User: Which surface of bacterial thioredoxin does this nanobody cover?

The target is: MKMVKYVESIDEFKEYVGSGKVVMDFYAEWCGPCKMLTPVLEEVSKKLEGQVRIVKCDIDKFPEIASAFKVMSVPTLIYFQDGKAITAMSGYMPEPQLLNWISEAQKKAA

The starting nanobody is: QVQLVESGGGLVQAEGSLRLSCLVSGDVSGFFNMGWYRQAPGKQREFVARIEALGDTKYADSVRGRFTISKDNSKKTLYLQMGSLQPEDTAVYYCRLESFGDYWGQGTQVTVSS

Folding the sequences together gives this model.
């Protein structure tokens, strides 16, 4: 059972980012570093269950979303809290750094 | 640094129209929800309209049907078209940008005379 969710429609994207605490991973299937990041996201999702949701959005499937959020490279992670985009990062990072980034993002949102 | 500069305010007779503009300048990277707020003398600042990154718009009930928010990304400009203006619309109007920060303009005065 996967803890990480995938955006399947524009309306679903809006629902995911519209409330609560969400990390949106913008990725592409051709992106090697994105593939390396997936298992890291799965582990972080387990550790943050009930606190922060981790969701993935394919930029090739949803170019309108990628354009609206000015995603210029993959992977790009954006932390949303209560409907607001708080901070972003690009590129692969291992689990400890990702957990720290999420913690710092939550502090920025406070 | 990011700056928001409103323009287009002024004095207008009731039932008149105005178009406010908000020019975004500076190094803005990331994501854009943009909106308008207003503050009448002696009142708290209140929400007027918002346009979200994916184009959805929201309006306060008091302005729905009379005001239209829009943006032009190529000009980095947010607009508020205000129609059927009434004296209760008199306020300082502020532009807001929600990117990786929360940015406000200095405001532009709108005065609607009877």
């Amino acid at each position: 059972m996967k803890m990480v969710k995938y955006v399947e429609s524009i309306d679903e994207f809006k629902e995911y980012v519209g409330s609560g605490k969400v990390v949106m991973d913008f990725y592409a299937e051709w992106c090697g570093p994105c593939k390396m990041l997936t298992p890291v996201l799965e582990e972080v999702s387990k550790k943050l269950e009930g606190q922060v949701r981790i969701v993935k959005c394919d930029i090739d499937k949803f170019p309108e979303i990628a354009s609206a959020f000015k995603v210029m490279s993959v992977p790009t992670l954006i932390y949303f809290q209560d409907g607001k985009a708080i901070t972003a990062m690009s590129g692969y990072m291992p689990e400890p750094q990702l957990l720290n980034w999420i913690s710092e993002a939550q502090k920025k949102a406070a | 640094q990011v700056q928001l500069v409103e323009s287009g305010g002024g004095l207008v007779q009731a039932e008149g129209s105005l178009r406010l503009s908000c020019l975004v300048s500076g190094d803005v990277s990331g994501f854009f929800n943009m909106g308008w707020y207003r503050q009448a003398p002696g009142k708290q600042r209140e929400f007027v309209a918002r346009i979200e990154a994916l184009g959805d718009t929201k309006y306060a009930d008091s302005v729905r049907g009379r005001f239209t928010i829009s943006k032009d990304n190529s000009k980095k400009t947010l607009y508020l078209q205000m129609g059927s203006l009434q004296p209760e619309d008199t306020a300082v109007y502020y532009c807001r940008l929600e990117s990786f920060g929360d940015y406000w303009g200095q405001g532009t005065q709108v005065t609607v005379s009877s």

Expert: It covers a largely hydrophobic patch, formed by the target's helical residues F13, I65 and F69 and the strand around I86, with K14 and K84 adding positive charge. All structures and outcomes here come from computation, not experiment. Numbering is sequential along each chain, without an antibody scheme.

User: The first step is F31->L in the binder's CDR1, where phenylalanine rests against target F69. Which way does binding move?

Expert: Upward, by prediction, so this becomes the working design. The leucine makes no lasting target contact, which leaves the gain unexplained.

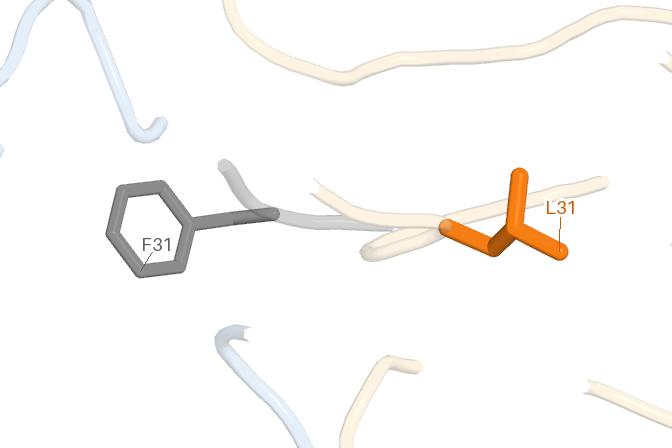
F31->L, with no target residue near enough to draw; close-ups show old side chains gray, new ones orange and target residues blue. Dashes in these pictures mark polar contacts in a single prediction; a bond that most other predictions lack is treated as absent in the text.

User: Next door, F32 lies against the target's F69 and A85. Does F32->Y make a better binder?

Expert: No, a far worse one in the prediction, with no reliable pose. The added hydroxyl probably fits badly in this hydrophobic spot.

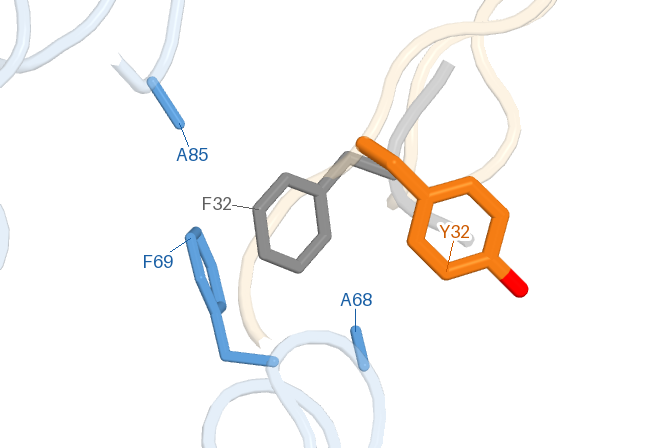
F32->Y beside target A68, F69 and A85.

User: Binder G30 grazes target K70, and F100 in CDR3 covers target I78 and A85 through A88. My colleague thinks G30->A + F100->D weakens binding. Is that so?

Expert: Yes, predicted binding falls sharply, and the pose is uncertain. Replacing a ring with a charge on the nonpolar strand is a plausible cause, though the mutations are not separated.

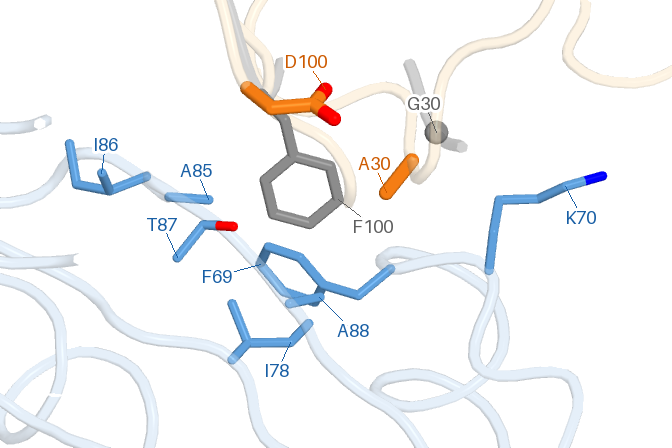
G30->A + F100->D overlaid on the earlier pose, near target K70, I78 and A85 through A88.

User: S99 in CDR3 just brushes target A85. What is the direction for S99->T?

Expert: Downward: modelled binding deteriorates, and no dependable pose emerges. So light a contact explains little, although a branched side chain might disturb the loop.

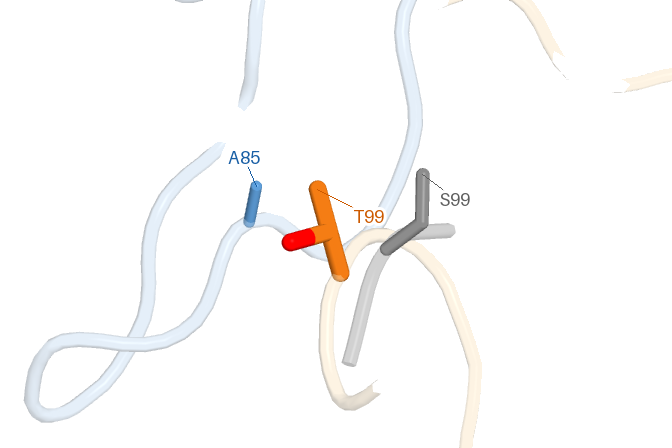
S99->T overlaid on the earlier pose, beside target A85.

User: L54 in CDR2 nestles among target F13, K14, I65 and A68, while F32 meets F69 and A85. Is F32->Y + L54->D an improvement?

Expert: No, it is predicted to be much worse, without a credible placement. F32->Y was already damaging alone, so the cost of aspartate in this greasy patch is unknown.

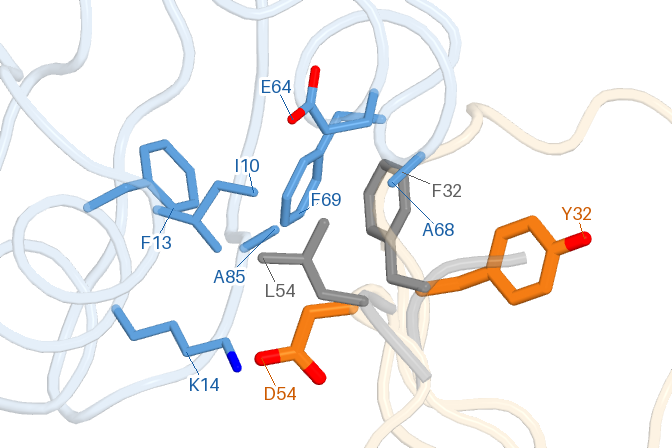
F32->Y + L54->D overlaid on the earlier pose, near target F13, K14, F69 and A85.

User: D56 in CDR2 forms a salt bridge with target K14. Would I be right to expect weaker binding from D56->N?

Expert: Yes, much weaker by computation, and the pose is unresolved. Asparagine has a similar shape but no charge, suggesting that the salt bridge helps hold this design in place.

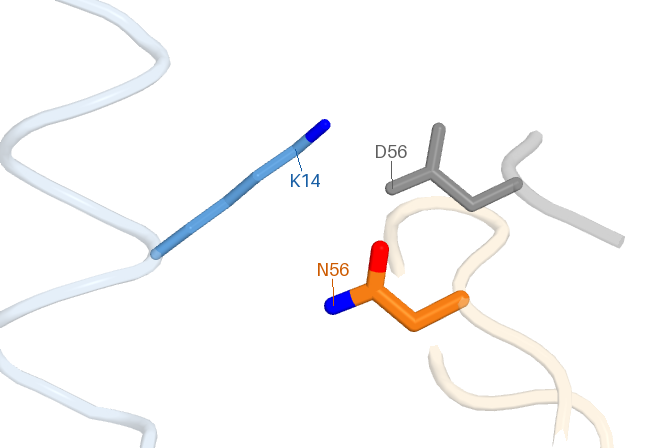
D56->N beside target K14.

User: V28 in CDR1 has no stable contact, and F100 covers target I78 and A85 through A88. Where does V28->E + F100->Y take binding?

Expert: Predicted binding improves, and both mutations enter the working design. E28 lightly touches target K70, while Y100 keeps A85 through A88 but loses I78. A retained ring and an acid near a lysine both seem suitable, but neither can be credited separately.

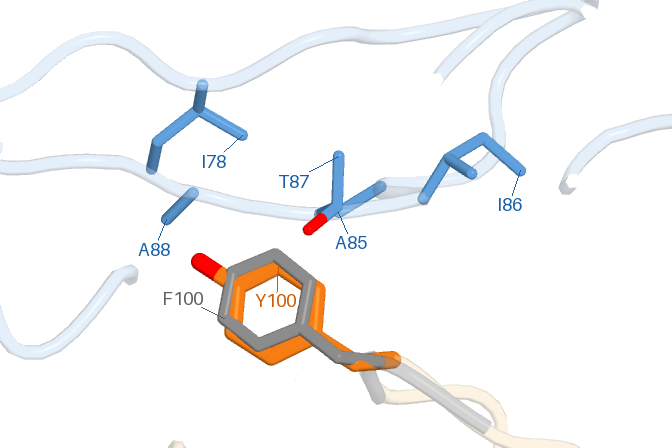
F100->Y against target I78 and A85 through A88.

User: L31 now skims target A68, and F32 still sits on F69 and A85. Does L31->N + F32->Y help?

Expert: No, the computed result is far worse. N31 brushes A68 and F69, and Y32 only grazes K70. Binder E98 gains a salt bridge with target K84, which apparently cannot offset the lost hydrophobic packing.

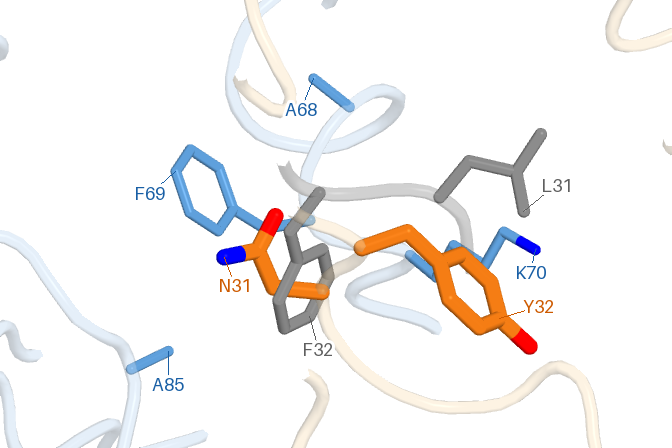
L31->N + F32->Y near target A68, F69, K70 and A85.

User: My colleague expects poorer binding from D56->S, at the salt bridge to target K14. Do you agree?

Expert: Yes, the prediction is worse. Serine hydrogen-bonds to K14, probably an incomplete substitute for the charge pair.

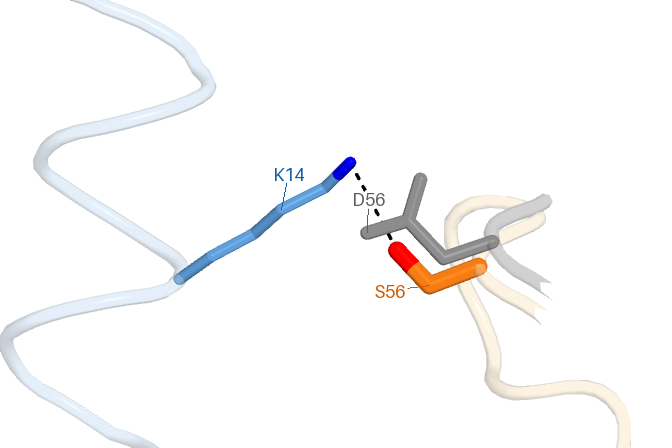
D56->S beside target K14.

User: L54 presses against target F13, K14 and I65. How does binding shift with L54->T?

Expert: Steeply downward in the model, with no trustworthy pose. Threonine is shorter and more polar, so it likely cannot fill the space between those helices.

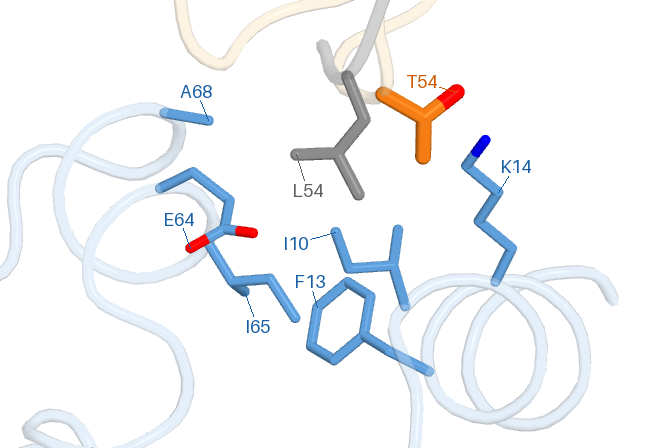
L54->T overlaid on the earlier pose, among target F13, K14, I65 and A68.

User: Y100 lies along target A85 through A88. Is the binder better with Y100->R?

Expert: No, it is expected to be far worse, and its placement is doubtful. Arginine is large, but its flexible, charged side chain presumably cannot replace a ring on this strand.

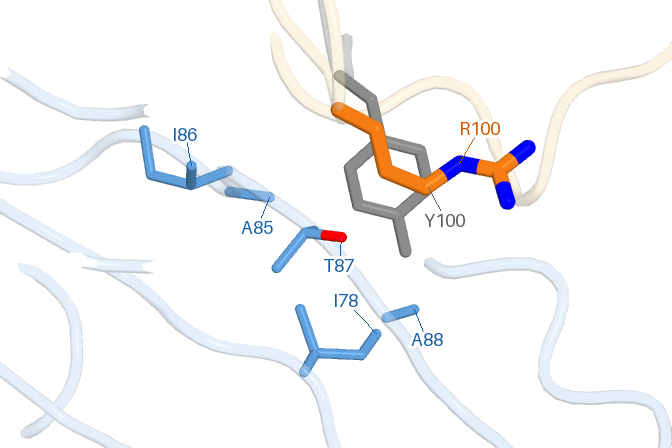
Y100->R near target I78 and A85 through A88.

User: F32 contacts target F69 and A85, and L54 contacts F13, K14 and I65. Is it true that F32->L + L54->G binds more poorly?

Expert: Yes, far more poorly by prediction, with no settled pose. Both hydrophobic contacts lose bulk at once, so leucine at 32 cannot be judged separately.

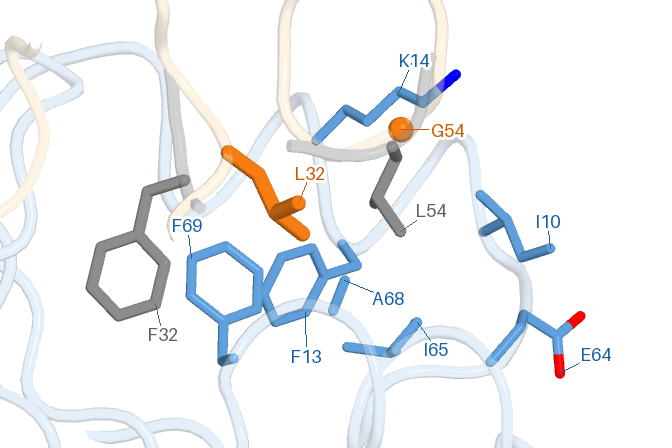
F32->L + L54->G overlaid on the earlier pose, near target F13, K14, I65 and F69.

User: D56 pairs with target K14, while R96 in CDR3 currently has no persistent contact. Which direction for D56->S + R96->K?

Expert: Upward: modelled binding improves, and both are carried forward. S56 only brushes K14, and K96 sits near the like-charged target K84. Elsewhere, binder N33 hydrogen-bonds to the backbone of target G83, while binder E98 leans on K84 and D102 forms a salt bridge with it. Since D56->S alone hurt this same design, R96->K makes the difference, perhaps by letting its neighbours close around K84.

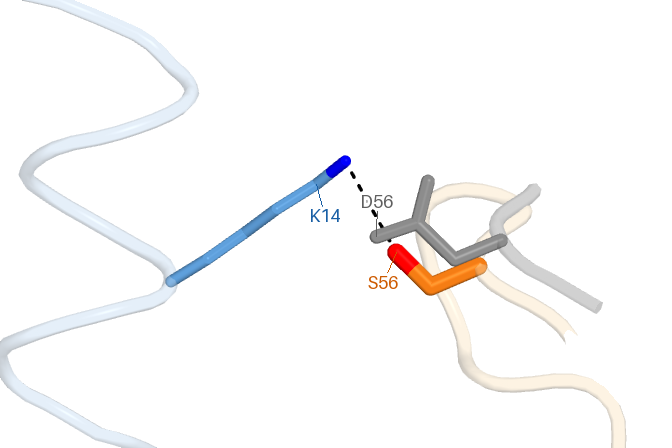
D56->S beside target K14.

User: G30 lightly meets target K70, and D102 in CDR3 has that bridge to K84. Does G30->S + D102->N improve matters?

Expert: No, predicted binding is much worse, and no convincing pose remains. Losing the charge pair is a likely reason, but the loop may also need glycine's flexibility at 30.

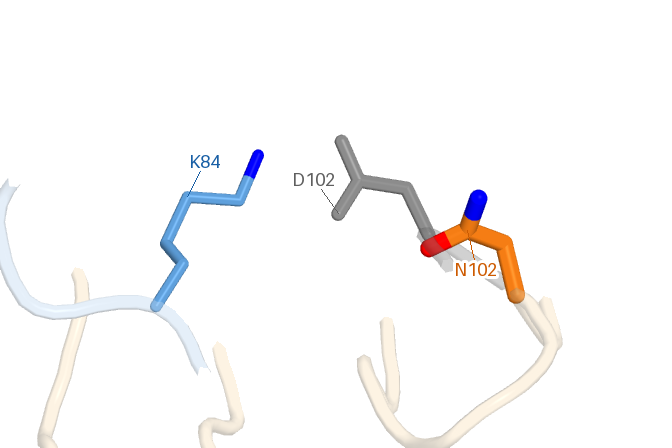
D102->N beside target K84.

User: G55 in CDR2 makes no regular contact, and Y100 covers target A85 through A88. My colleague suspects G55->D + Y100->F weakens binding. Your opinion?

Expert: The prediction agrees: it is worse. F100 keeps those contacts and regains I78, while D55 makes no consistent contact. That doesn't explain the decline, which could come from either mutation.

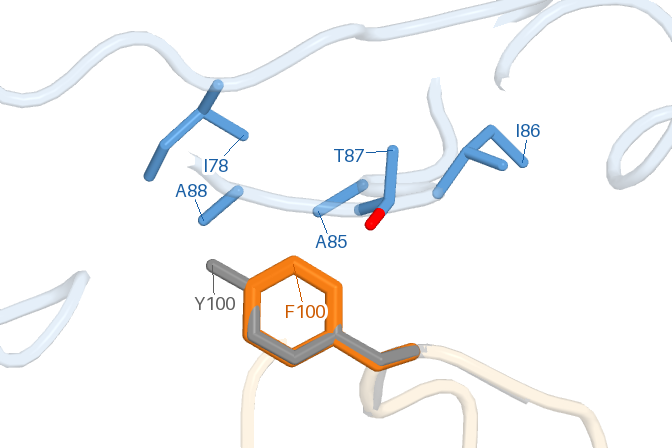
Y100->F against target I78 and A85 through A88.

User: At that same contact with A85 through A88, which way does Y100->S go?

Expert: Computed binding drops heavily, and the pose cannot be trusted. Serine offers a hydroxyl without the ring, suggesting that the broad aromatic surface is what matters.

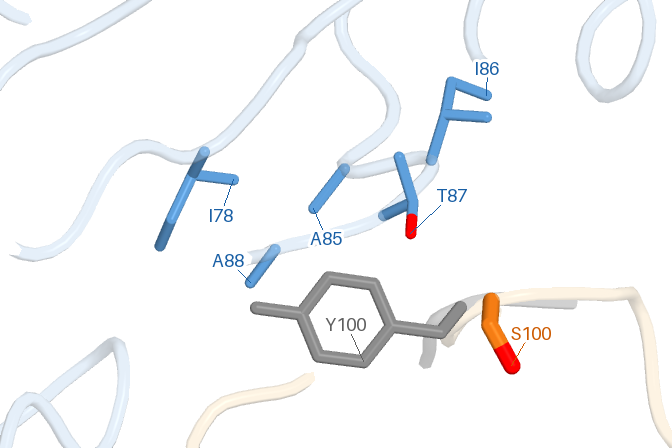
Y100->S overlaid on the earlier pose, near target I78 and A85 through A88.

User: F32 rests on target F69 and A85, and its neighbour N33 bonds to the G83 backbone. Does F32->Y + N33->Q give a better binder?

Expert: No, a much worse one in the model, lacking a reliable pose. Every variant with Y32 has fared badly, so this says little about glutamine.

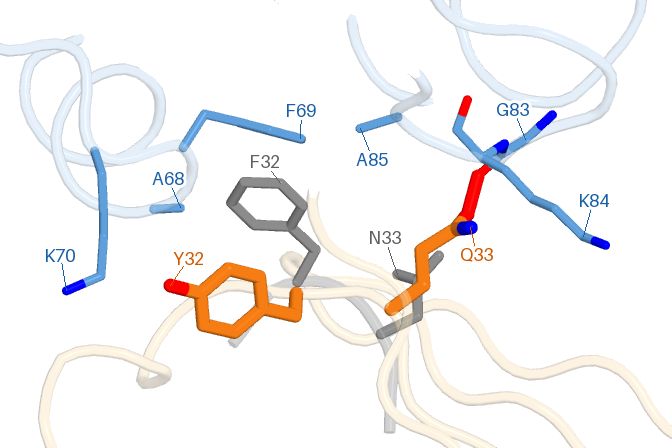
F32->Y + N33->Q near target F69, G83, K84 and A85.

User: Would N33->R, at that hydrogen bond to target G83, bind more poorly, as my colleague thinks?

Expert: No, it is predicted to bind more strongly and becomes the working design. R33 hydrogen-bonds to the backbone of target D82 and lies against G83, and binder E98 gains a salt bridge with K84. Arginine's reach probably suits this target loop.

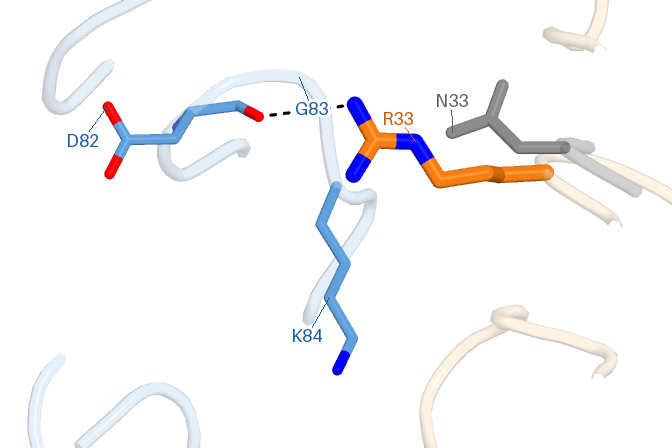
N33->R beside target D82, G83 and K84.

User: Which design is best overall?

Expert: That last one, carrying V28->E + F31->L + N33->R + D56->S + R96->K + F100->Y. It is predicted to bind far better than the start, with a confidently modelled interface.

Its sequence is: QVQLVESGGGLVQAEGSLRLSCLVSGDESGLFRMGWYRQAPGKQREFVARIEALGSTKYADSVRGRFTISKDNSKKTLYLQMGSLQPEDTAVYYCKLESYGDYWGQGTQVTVSS

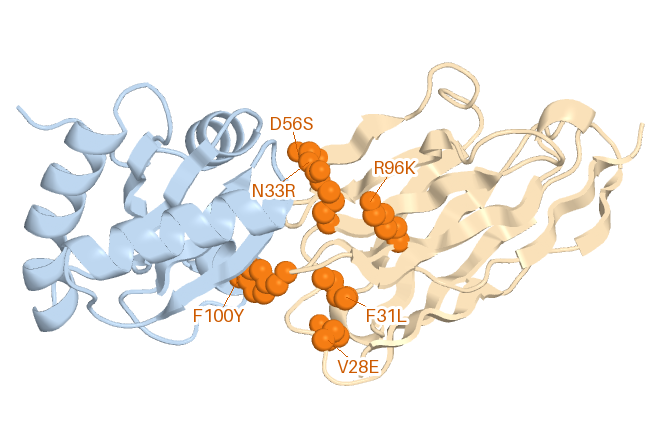
The final complex, with the target pale blue, the binder pale orange and side chains that differ from the start as orange spheres.

User: So what does this target want from a binder?

Expert: The predictions favor hydrophobic side chains at three binder positions: phenylalanine at 32 against target F69 and A85, leucine at 54 among F13, K14, I65 and A68, and an aromatic ring at 100 along A85 through A88. Binder A53 also rests on F69, and Y100 adds a backbone-to-backbone hydrogen bond with A85.

Around that core, they favor arginine at 33 reaching the target's D82 backbone, and the acidic E98 and D102 pairing with target K84, with lysine at 96 alongside. The salt bridge to target K14 proved dispensable only together with R96->K.

They disfavor tyrosine at 32, a shorter polar residue at 54, threonine at 99, and small or charged residues at 100. Replacing G30 or neutralizing D102 also looks risky, though neither was tested alone.